# Fitting a helical minibinder to an SMI1/KNR4 family protein

The target, an SMI1/KNR4 family protein from Bacillaceae: MSFNEIEEKLKDFEIEIFSEKDHVKEEIEEIEKKYKIKLPDDYKQFLLKYGASMICDDDVFYKSLEQDTWSEDEFQVVEFFYGLEETELDLDIQDKIDSYSERFPEGIIPIASSPFGNEICLQAKGDNIGKIYFWDHEYRKSEGDFFLVANTFTDFIKSLVKKL

The starting 76-residue minibinder: MSLAEQIEYLKEEMEYYVKEHRAVDSELMAVRASSGDSSDGIAEAARLKEESEELWEEIKDIFKERQALKAELAAQ

In silico complex, binder last:
Amino acid sequence: MSFNEIEEKLKDFEIEIFSEKDHVKEEIEEIEKKYKIKLPDDYKQFLLKYGASMICDDDVFYKSLEQDTWSEDEFQVVEFFYGLEETELDLDIQDKIDSYSERFPEGIIPIASSPFGNEICLQAKGDNIGKIYFWDHEYRKSEGDFFLVANTFTDFIKSLVKKL
Amino acid sequence: MSLAEQIEYLKEEMEYYVKEHRAVDSELMAVRASSGDSSDGIAEAARLKEESEELWEEIKDIFKERQALKAELAAQ
Repeated sequence: MSFNEIEEKLKDFEIEIFSEKDHVKEEIEEIEKKYKIKLPDDYKQFLLKYGASMICDDDVFYKSLEQDTWSEDEFQVVEFFYGLEETELDLDIQDKIDSYSERFPEGIIPIASSPFGNEICLQAKGDNIGKIYFWDHEYRKSEGDFFLVANTFTDFIKSLVKKL
Repeated sequence: MSLAEQIEYLKEEMEYYVKEHRAVDSELMAVRASSGDSSDGIAEAARLKEESEELWEEIKDIFKERQALKAELAAQ
């Protein structure tokens, strides 16, 4: 079960979860209906248990399938994962979807922040549901500035490593 | 201050630094958009990038301190 693989990987790290409420799958179903999207099951389970969080460890990176122009290699940092409730840290995924609604292609949603105002995104509509992208906010590359990170959310999480 | 009060104070401090971090990132994006190719823009972007990274490290340090205090409180 792929969510089991996510949980096993996350045991390597110290994670701060900011969510103060228990959430239920029906809340995610209402989001899917509202935005006319479909979220993969592994990410839905992550949202329910780990939404609105950060990895506290130093020197933790994910490995991207495509290199972007911000990094010197294929490794990048994830800052905050978004979640299902309003927090003082501004991590509510619906607020983030709304804030990018006129900039992102239909069916691509932000799921986590990246350094320097960039976003980690998930394809939630069409033939590529579940693919993870890095969005480069750089003005010279704004159109088509998505770089493939992983083919699934599970693969994205499993790529996390501590570098010395 | 009690451990519980220290834990809450650190949350407020972290929220302050997250706002500062995001403000620096916003300024970095504005510099890249307006003058990203000029030598002055490149230098300013590098400065803002370093400042953003320093703020992120401070945010992580605050969370580590909070986790340590939470563990201490739970052990009481």

The site combines hydrophobic residues (target F18, M54, F80, L89 and F116) with many acidic ones (target E16, E20, D58, E79, E88, D90 and E138). Two binder helices lie across it. All structures and outcomes here are computed predictions; none comes from an experiment.

Each mutant is compared with the parent, the best design so far. Residues belong to the binder unless marked as the target's.

## Helix 1 and the target's L89 loop

How does the starting design respond to E15→I in helix 1 and K49→L in helix 2?

Prediction: The mutant ranks far lower. In the parent, E15 lies against target E88 and L89, and K49 against target F116. The mutant cannot be placed reliably on the target, so no new contacts explain the drop or single out either substitution.

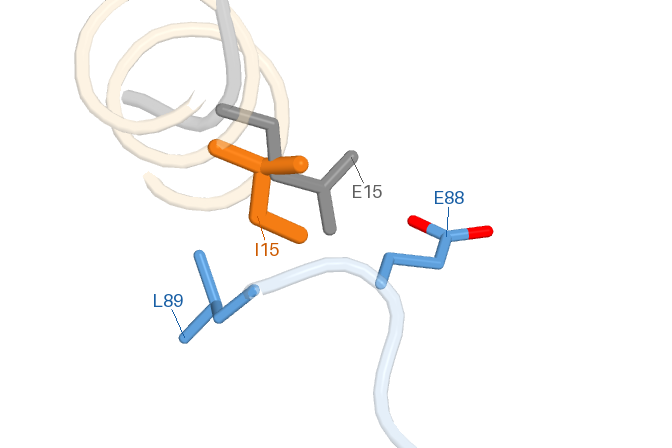
E15→I near target E88 and L89, with the old side chain gray, the new one orange and target residues blue. These views use one predicted model apiece and draw its polar contacts as dashes; the description keeps to bonds found in a majority of the models.

What follows from R22→I in helix 1 and G36→L in the connecting loop?

Prediction: The rank is essentially unchanged, and the parent stays. R22 hydrogen-bonds to the backbone of target L89 but sits near the similarly charged target K96. I22 instead rests against target F80, D90 and L91, while L36 reaches target R140. Added packing may offset the lost hydrogen bond.

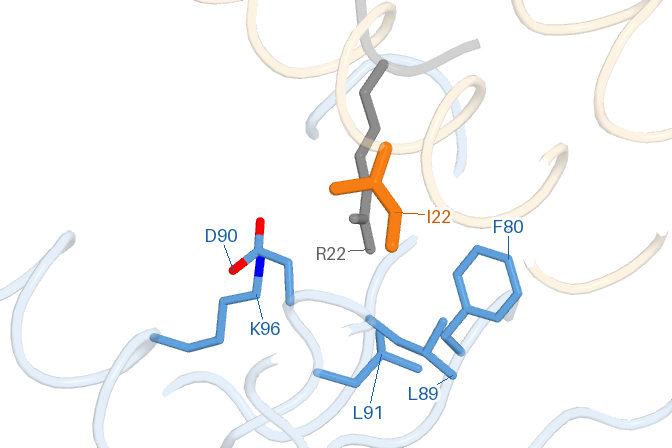
R22→I among target F80, L89, D90, L91 and K96.

## Around target F116 and D58

What happens when L28→G in helix 1 accompanies K60→R, R66→F and Q67→T in helix 2?

Prediction: Binding is expected to stay about the same, and nothing is kept. G28 loses contact with target F116, and F66 meets target E16 without arginine's salt bridge. Possibly in compensation, T67 hydrogen-bonds to target E16, and R60 reaches target C56 while preserving the bridge to target D58.

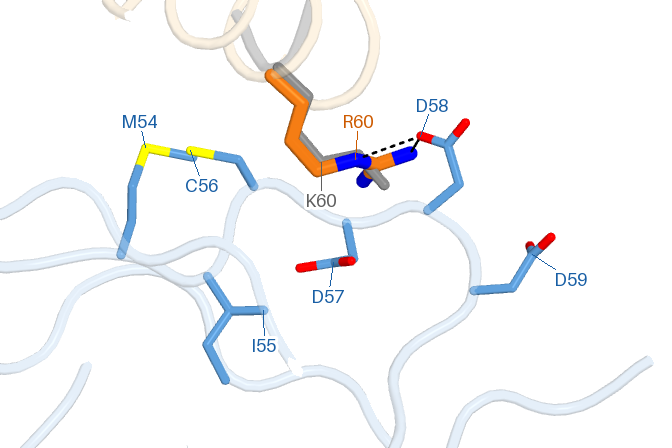
K60→R beside target M54 through D59.

Do L28→V and E53→Y change the ranking?

Prediction: Hardly, so the parent remains. Both positions touch target F116 before and after. V28 adds target W70, and M29 gains contact with target F116 as S52 loses it, suggesting that packing is merely redistributed.

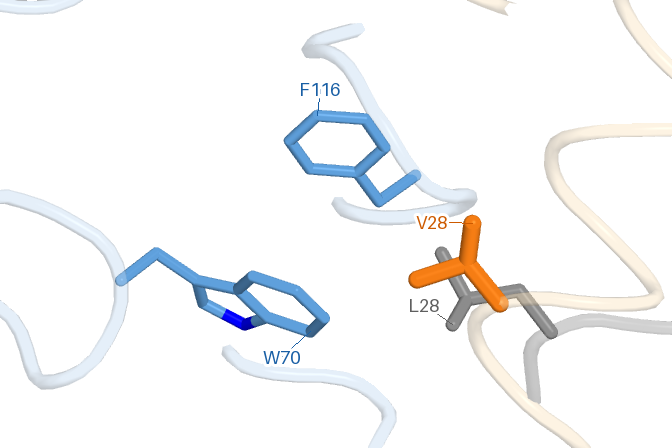
L28→V with target W70 and F116.

How does A33→D in helix 1 fare with K60→I?

Prediction: The pair is predicted to strengthen binding, and this mutant becomes the parent. A33 has no stable partner, whereas D33 forms a salt bridge with target R103 and a hydrogen bond with target H137. I60 trades the bridge to target D58 for contact with target C56. The binder also shifts, pairing K19 with target E88. Aspartate's new bonds are a plausible cause, but neither substitution is tested alone.

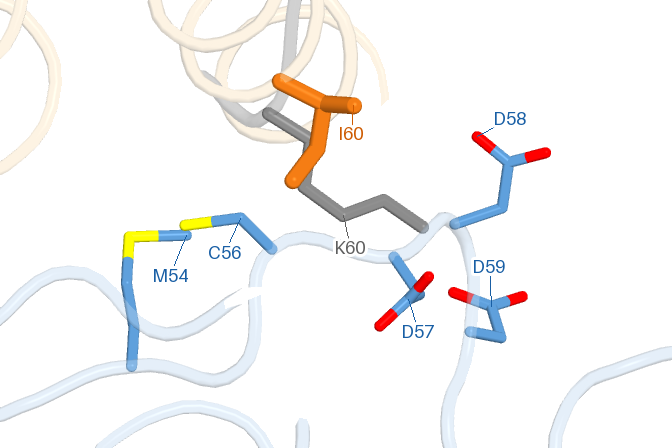
K60→I near target M54, C56 and D58.

## The binding face of helix 1

What is the effect of R22→W, L28→I, M29→A and R32→G?

Prediction: This mutant ranks lower and is discarded. In the shifted parent, R22 bridges to target D90 and hydrogen-bonds to target Y82. W22 does neither, though it meets target F80, L89 and S113. I28 stays on target F116. A29 gives up most of methionine's packing around target Y100, G117, W135 and H137, and G32 loses the bridge to target E138. These combined losses probably account for the decline.

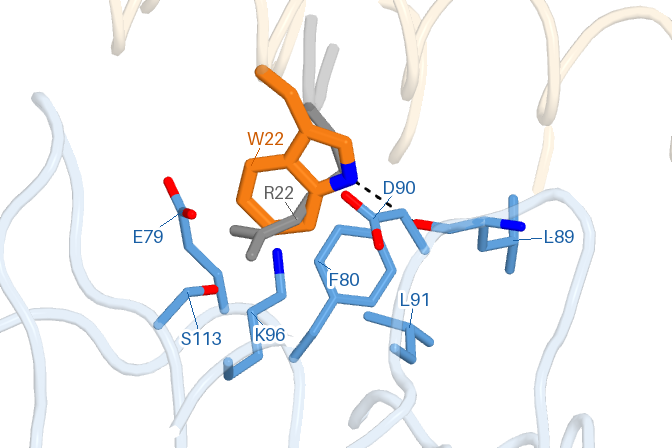
R22→W among target F80, L89, D90 and S113.

Where does a mutant with V18→I and S26→K rank?

Prediction: It is about level with the parent, which stays. I18 touches the same hydrophobic residues as valine: target F18, F80 and L89. K26 turns a marginal contact with target D90 into a salt bridge. Such bridges can yield little, because both charges must shed water to pair.

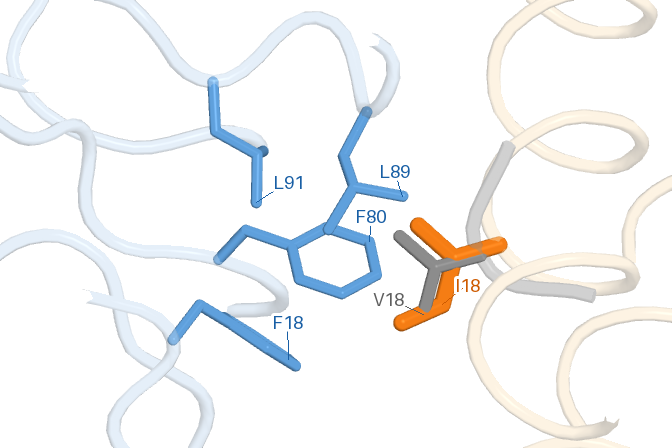
V18→I with target F18, F80, L89 and L91.

What comes of E15→W together with D25→M?

Prediction: Modelled binding scarcely changes, and neither is kept. The substitutions remove acids near target E20 and E79, and W15 hydrogen-bonds to target E16. However, M25 loses the hydrogen bond to target F116's backbone, and H21 and R22 lose theirs to target E79 and Y82. Reduced repulsion and lost bonds may cancel.

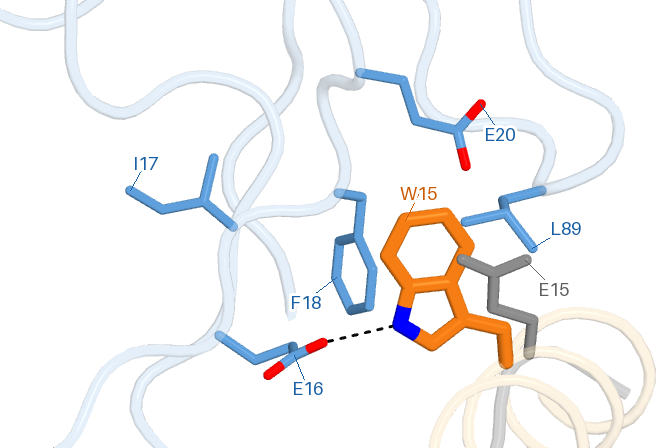
E15→W near target E16, F18, E20 and L89.

## The target's H137 loop and the helix 2 face

How do L28→I, M29→V, I60→K and F63→Y perform together?

Prediction: The mutant ranks higher, and all four pass into the new parent. I28 keeps contact with target F116. The compact V29 retains target G117 and H137 but releases target Y100 and W135. K60 restores the bridge to target D58, and Y63 preserves aromatic packing while adding a hydrogen bond to target E14. The polar gains on helix 2 may explain the improvement, although no substitution is isolated.

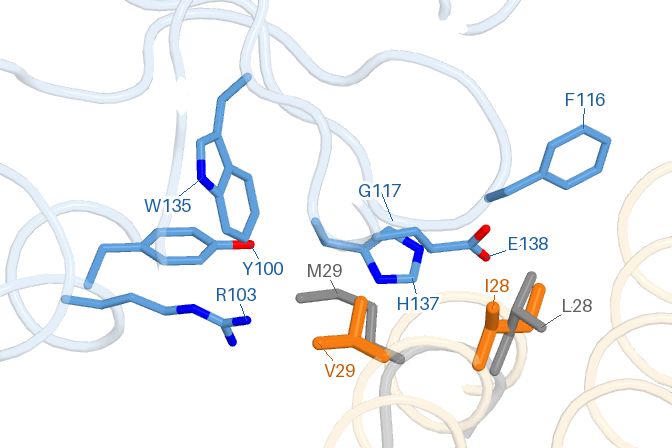
M29→V and L28→I near target Y100, F116, G117, W135 and H137.

What does R32→F do alongside W56→V in helix 2?

Prediction: The rank holds roughly steady, and the parent stands. F32 still lies against target H137 and E138, losing its salt bridge but gaining a backbone hydrogen bond with target R140. V56 largely abandons tryptophan's contacts with target M54, E79 and F80. The contacts do not clearly explain why this costs so little.

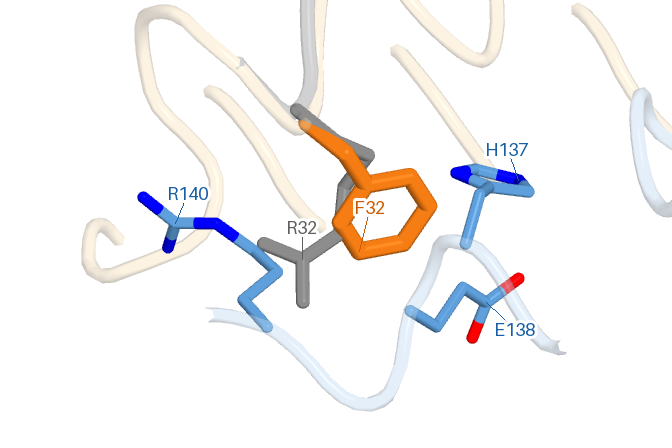
R32→F beside target H137, E138 and R140.

And if R32→F comes with E53→A instead?

Prediction: The ranking again barely moves, so neither carries forward. F32 preserves packing without the bridge to target E138, and A53 only grazes target F116. Both F32 mutants suggest that bulk at position 32 matters more than charge.

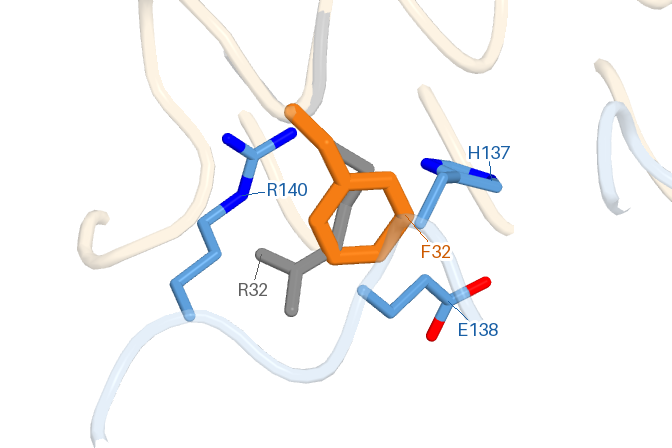
R32→F with target H137, E138 and R140.

How does the parent compare with a mutant carrying K19→H and V29→I?

Prediction: They rank about equally, and the parent is retained. H19, shorter and mostly uncharged, loses the bridge to target E88, which thus appears dispensable. I29 meets target G117 and H137 just as valine does, its extra carbon finding no new partner.

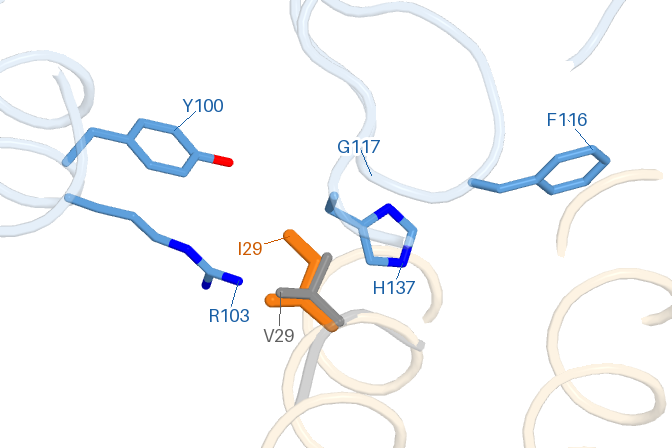
V29→I near target F116, G117 and H137.

## Charged positions across the interface

What results from K11→F, E15→D, D37→N and E53→K?

Prediction: These substitutions are predicted to weaken binding and are dropped. On helix 1, F11 loses the bridge to target E20, while D15 stays against target L89. N37 in the loop only brushes target R140, and K53 still meets target F116. Elsewhere, V18 loses target F18 and D25 loses target G117, so looser packing may contribute.

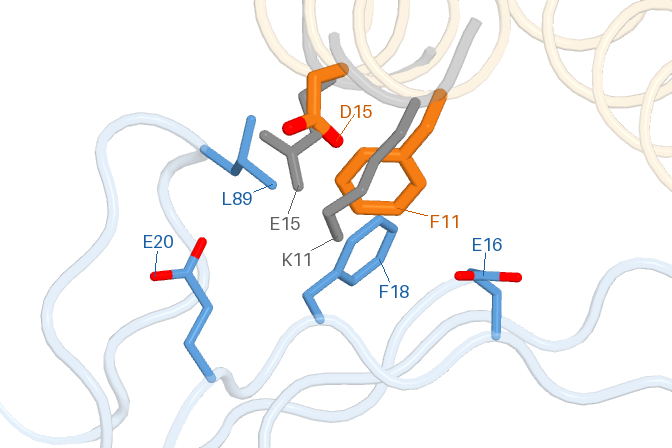
E15→D and K11→F near target E16, F18, E20 and L89.

What if E15→D and D37→N accompany I28→D and R32→K?

Prediction: No appreciable change in rank follows, and the parent stays. D15 touches target L89, and N37 has no stable partner. D28 exchanges target F116 for a hydrogen bond to target H137, near the like charge of target E138. K32 keeps its packing but not arginine's bridge. K11 also loses its bridge here, so that loss alone seems insufficient to explain the previous mutant, where F11, K53 or the combination may be responsible.

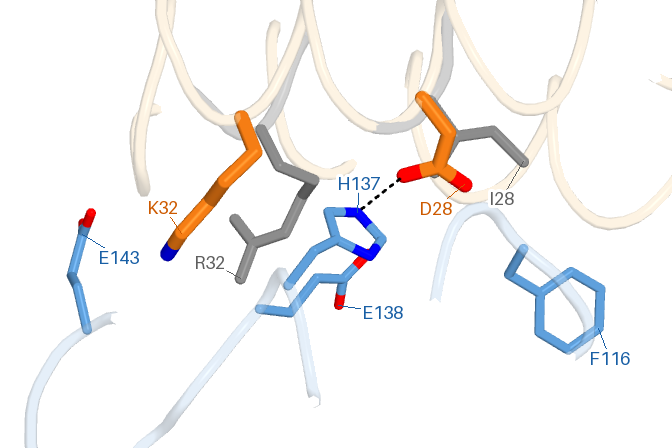
R32→K and I28→D with target F116, H137 and E138.

How do L10→H and K19→R affect the design?

Prediction: Computed binding is much the same, and neither is adopted. Position 10 makes no lasting target contact with either side chain. R19 lies along target E88 and L89 without lysine's salt bridge, again suggesting that this bridge contributes little.

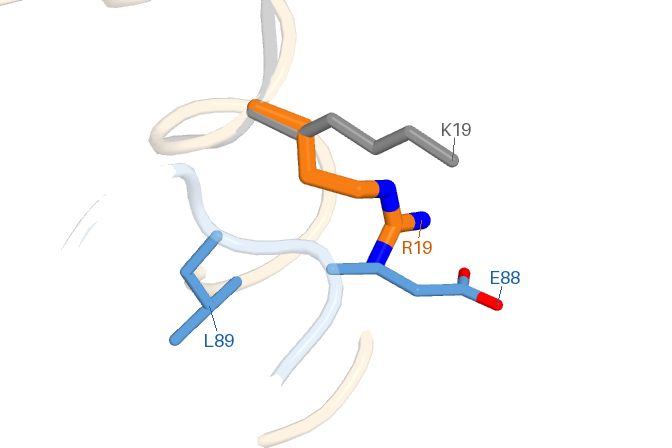
K19→R beside target E88 and L89.

Where do K11→E, R22→Q, K49→R and E53→Q leave the ranking?

Prediction: About where it is, with the parent unchanged. E11 loses target E20, and Q53 mostly withdraws from target F116. Q22 gives up arginine's salt bridge but keeps the hydrogen bond to target D90's backbone. R49 reproduces lysine's contacts with target W70, F116 and E138. These retained interactions may cushion the losses.

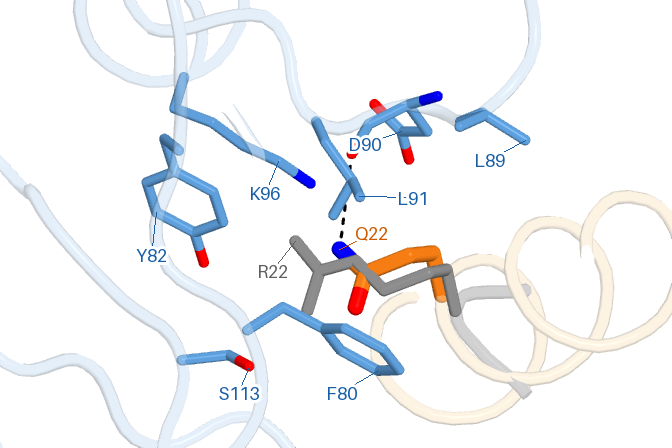
R22→Q among target F80, Y82, D90 and L91.

What happens with K19→L, R22→P, D25→P and K64→Y?

Prediction: Binding is predicted to weaken greatly, and the mutant is rejected. L19 and Y64 surrender bridges to target E88 and D58 for contacts with target L89 and with target E14 and C56, respectively. P22 and P25 make only glancing contacts, losing hydrogen bonds to target Y82, D90 and F116. Proline lacks the backbone NH needed within a helix, so two close together probably distort helix 1.

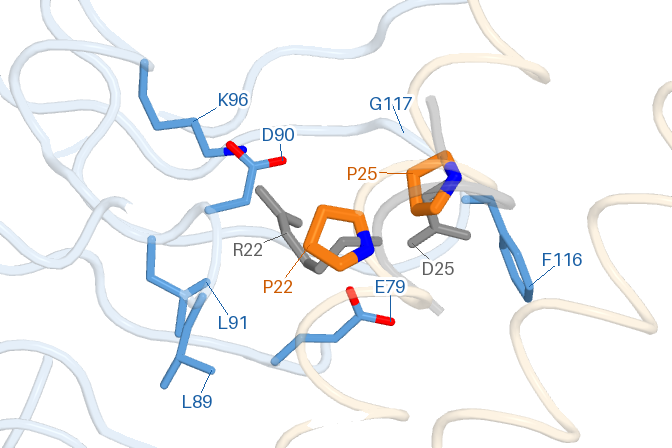
R22→P and D25→P near target L89, D90, F116 and G117.

## The whole interface

The best design carries L28→I, M29→V, A33→D and F63→Y, with lysine restored at position 60, and ranks far higher than the start.

Its sequence: MSLAEQIEYLKEEMEYYVKEHRAVDSEIVAVRDSSGDSSDGIAEAARLKEESEELWEEIKDIYKERQALKAELAAQ

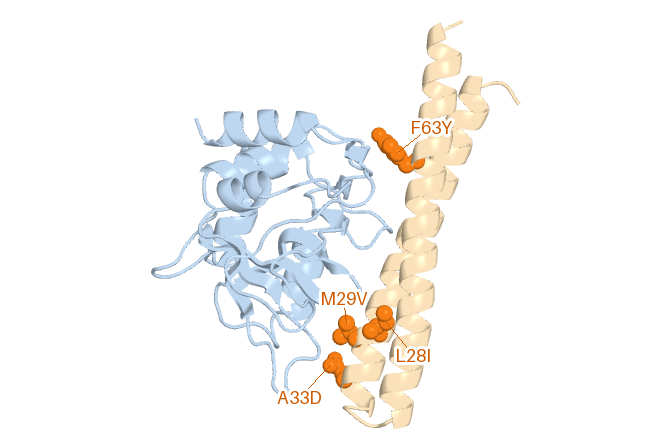
The final complex, with the target pale blue, the binder pale orange and side chains that differ from the start as orange spheres.

The predictions favor an unbroken helix 1 with hydrophobic side chains at 18, against target F18, F80 and L89, and at 29, against target G117 and H137. Around target F116, the best design places D25, I28, S52, E53 and a long, basic residue at 49. The improvements come with polar partners: D33 for target R103 and H137, then Y63 for target E14 and K60 for target D58. Each arrives with other substitutions, so individual credit remains uncertain.

Position 22 accepts arginine, isoleucine or glutamine, position 32 accepts sizeable basic or aromatic residues, and position 28 is permissive. Several salt bridges appear expendable. The predictions disfavor prolines within helix 1 and stripping the side chains at 29 and 32 while placing tryptophan at 22. They also argue against pairing I15 with L49 and, more tentatively, F11 with K53.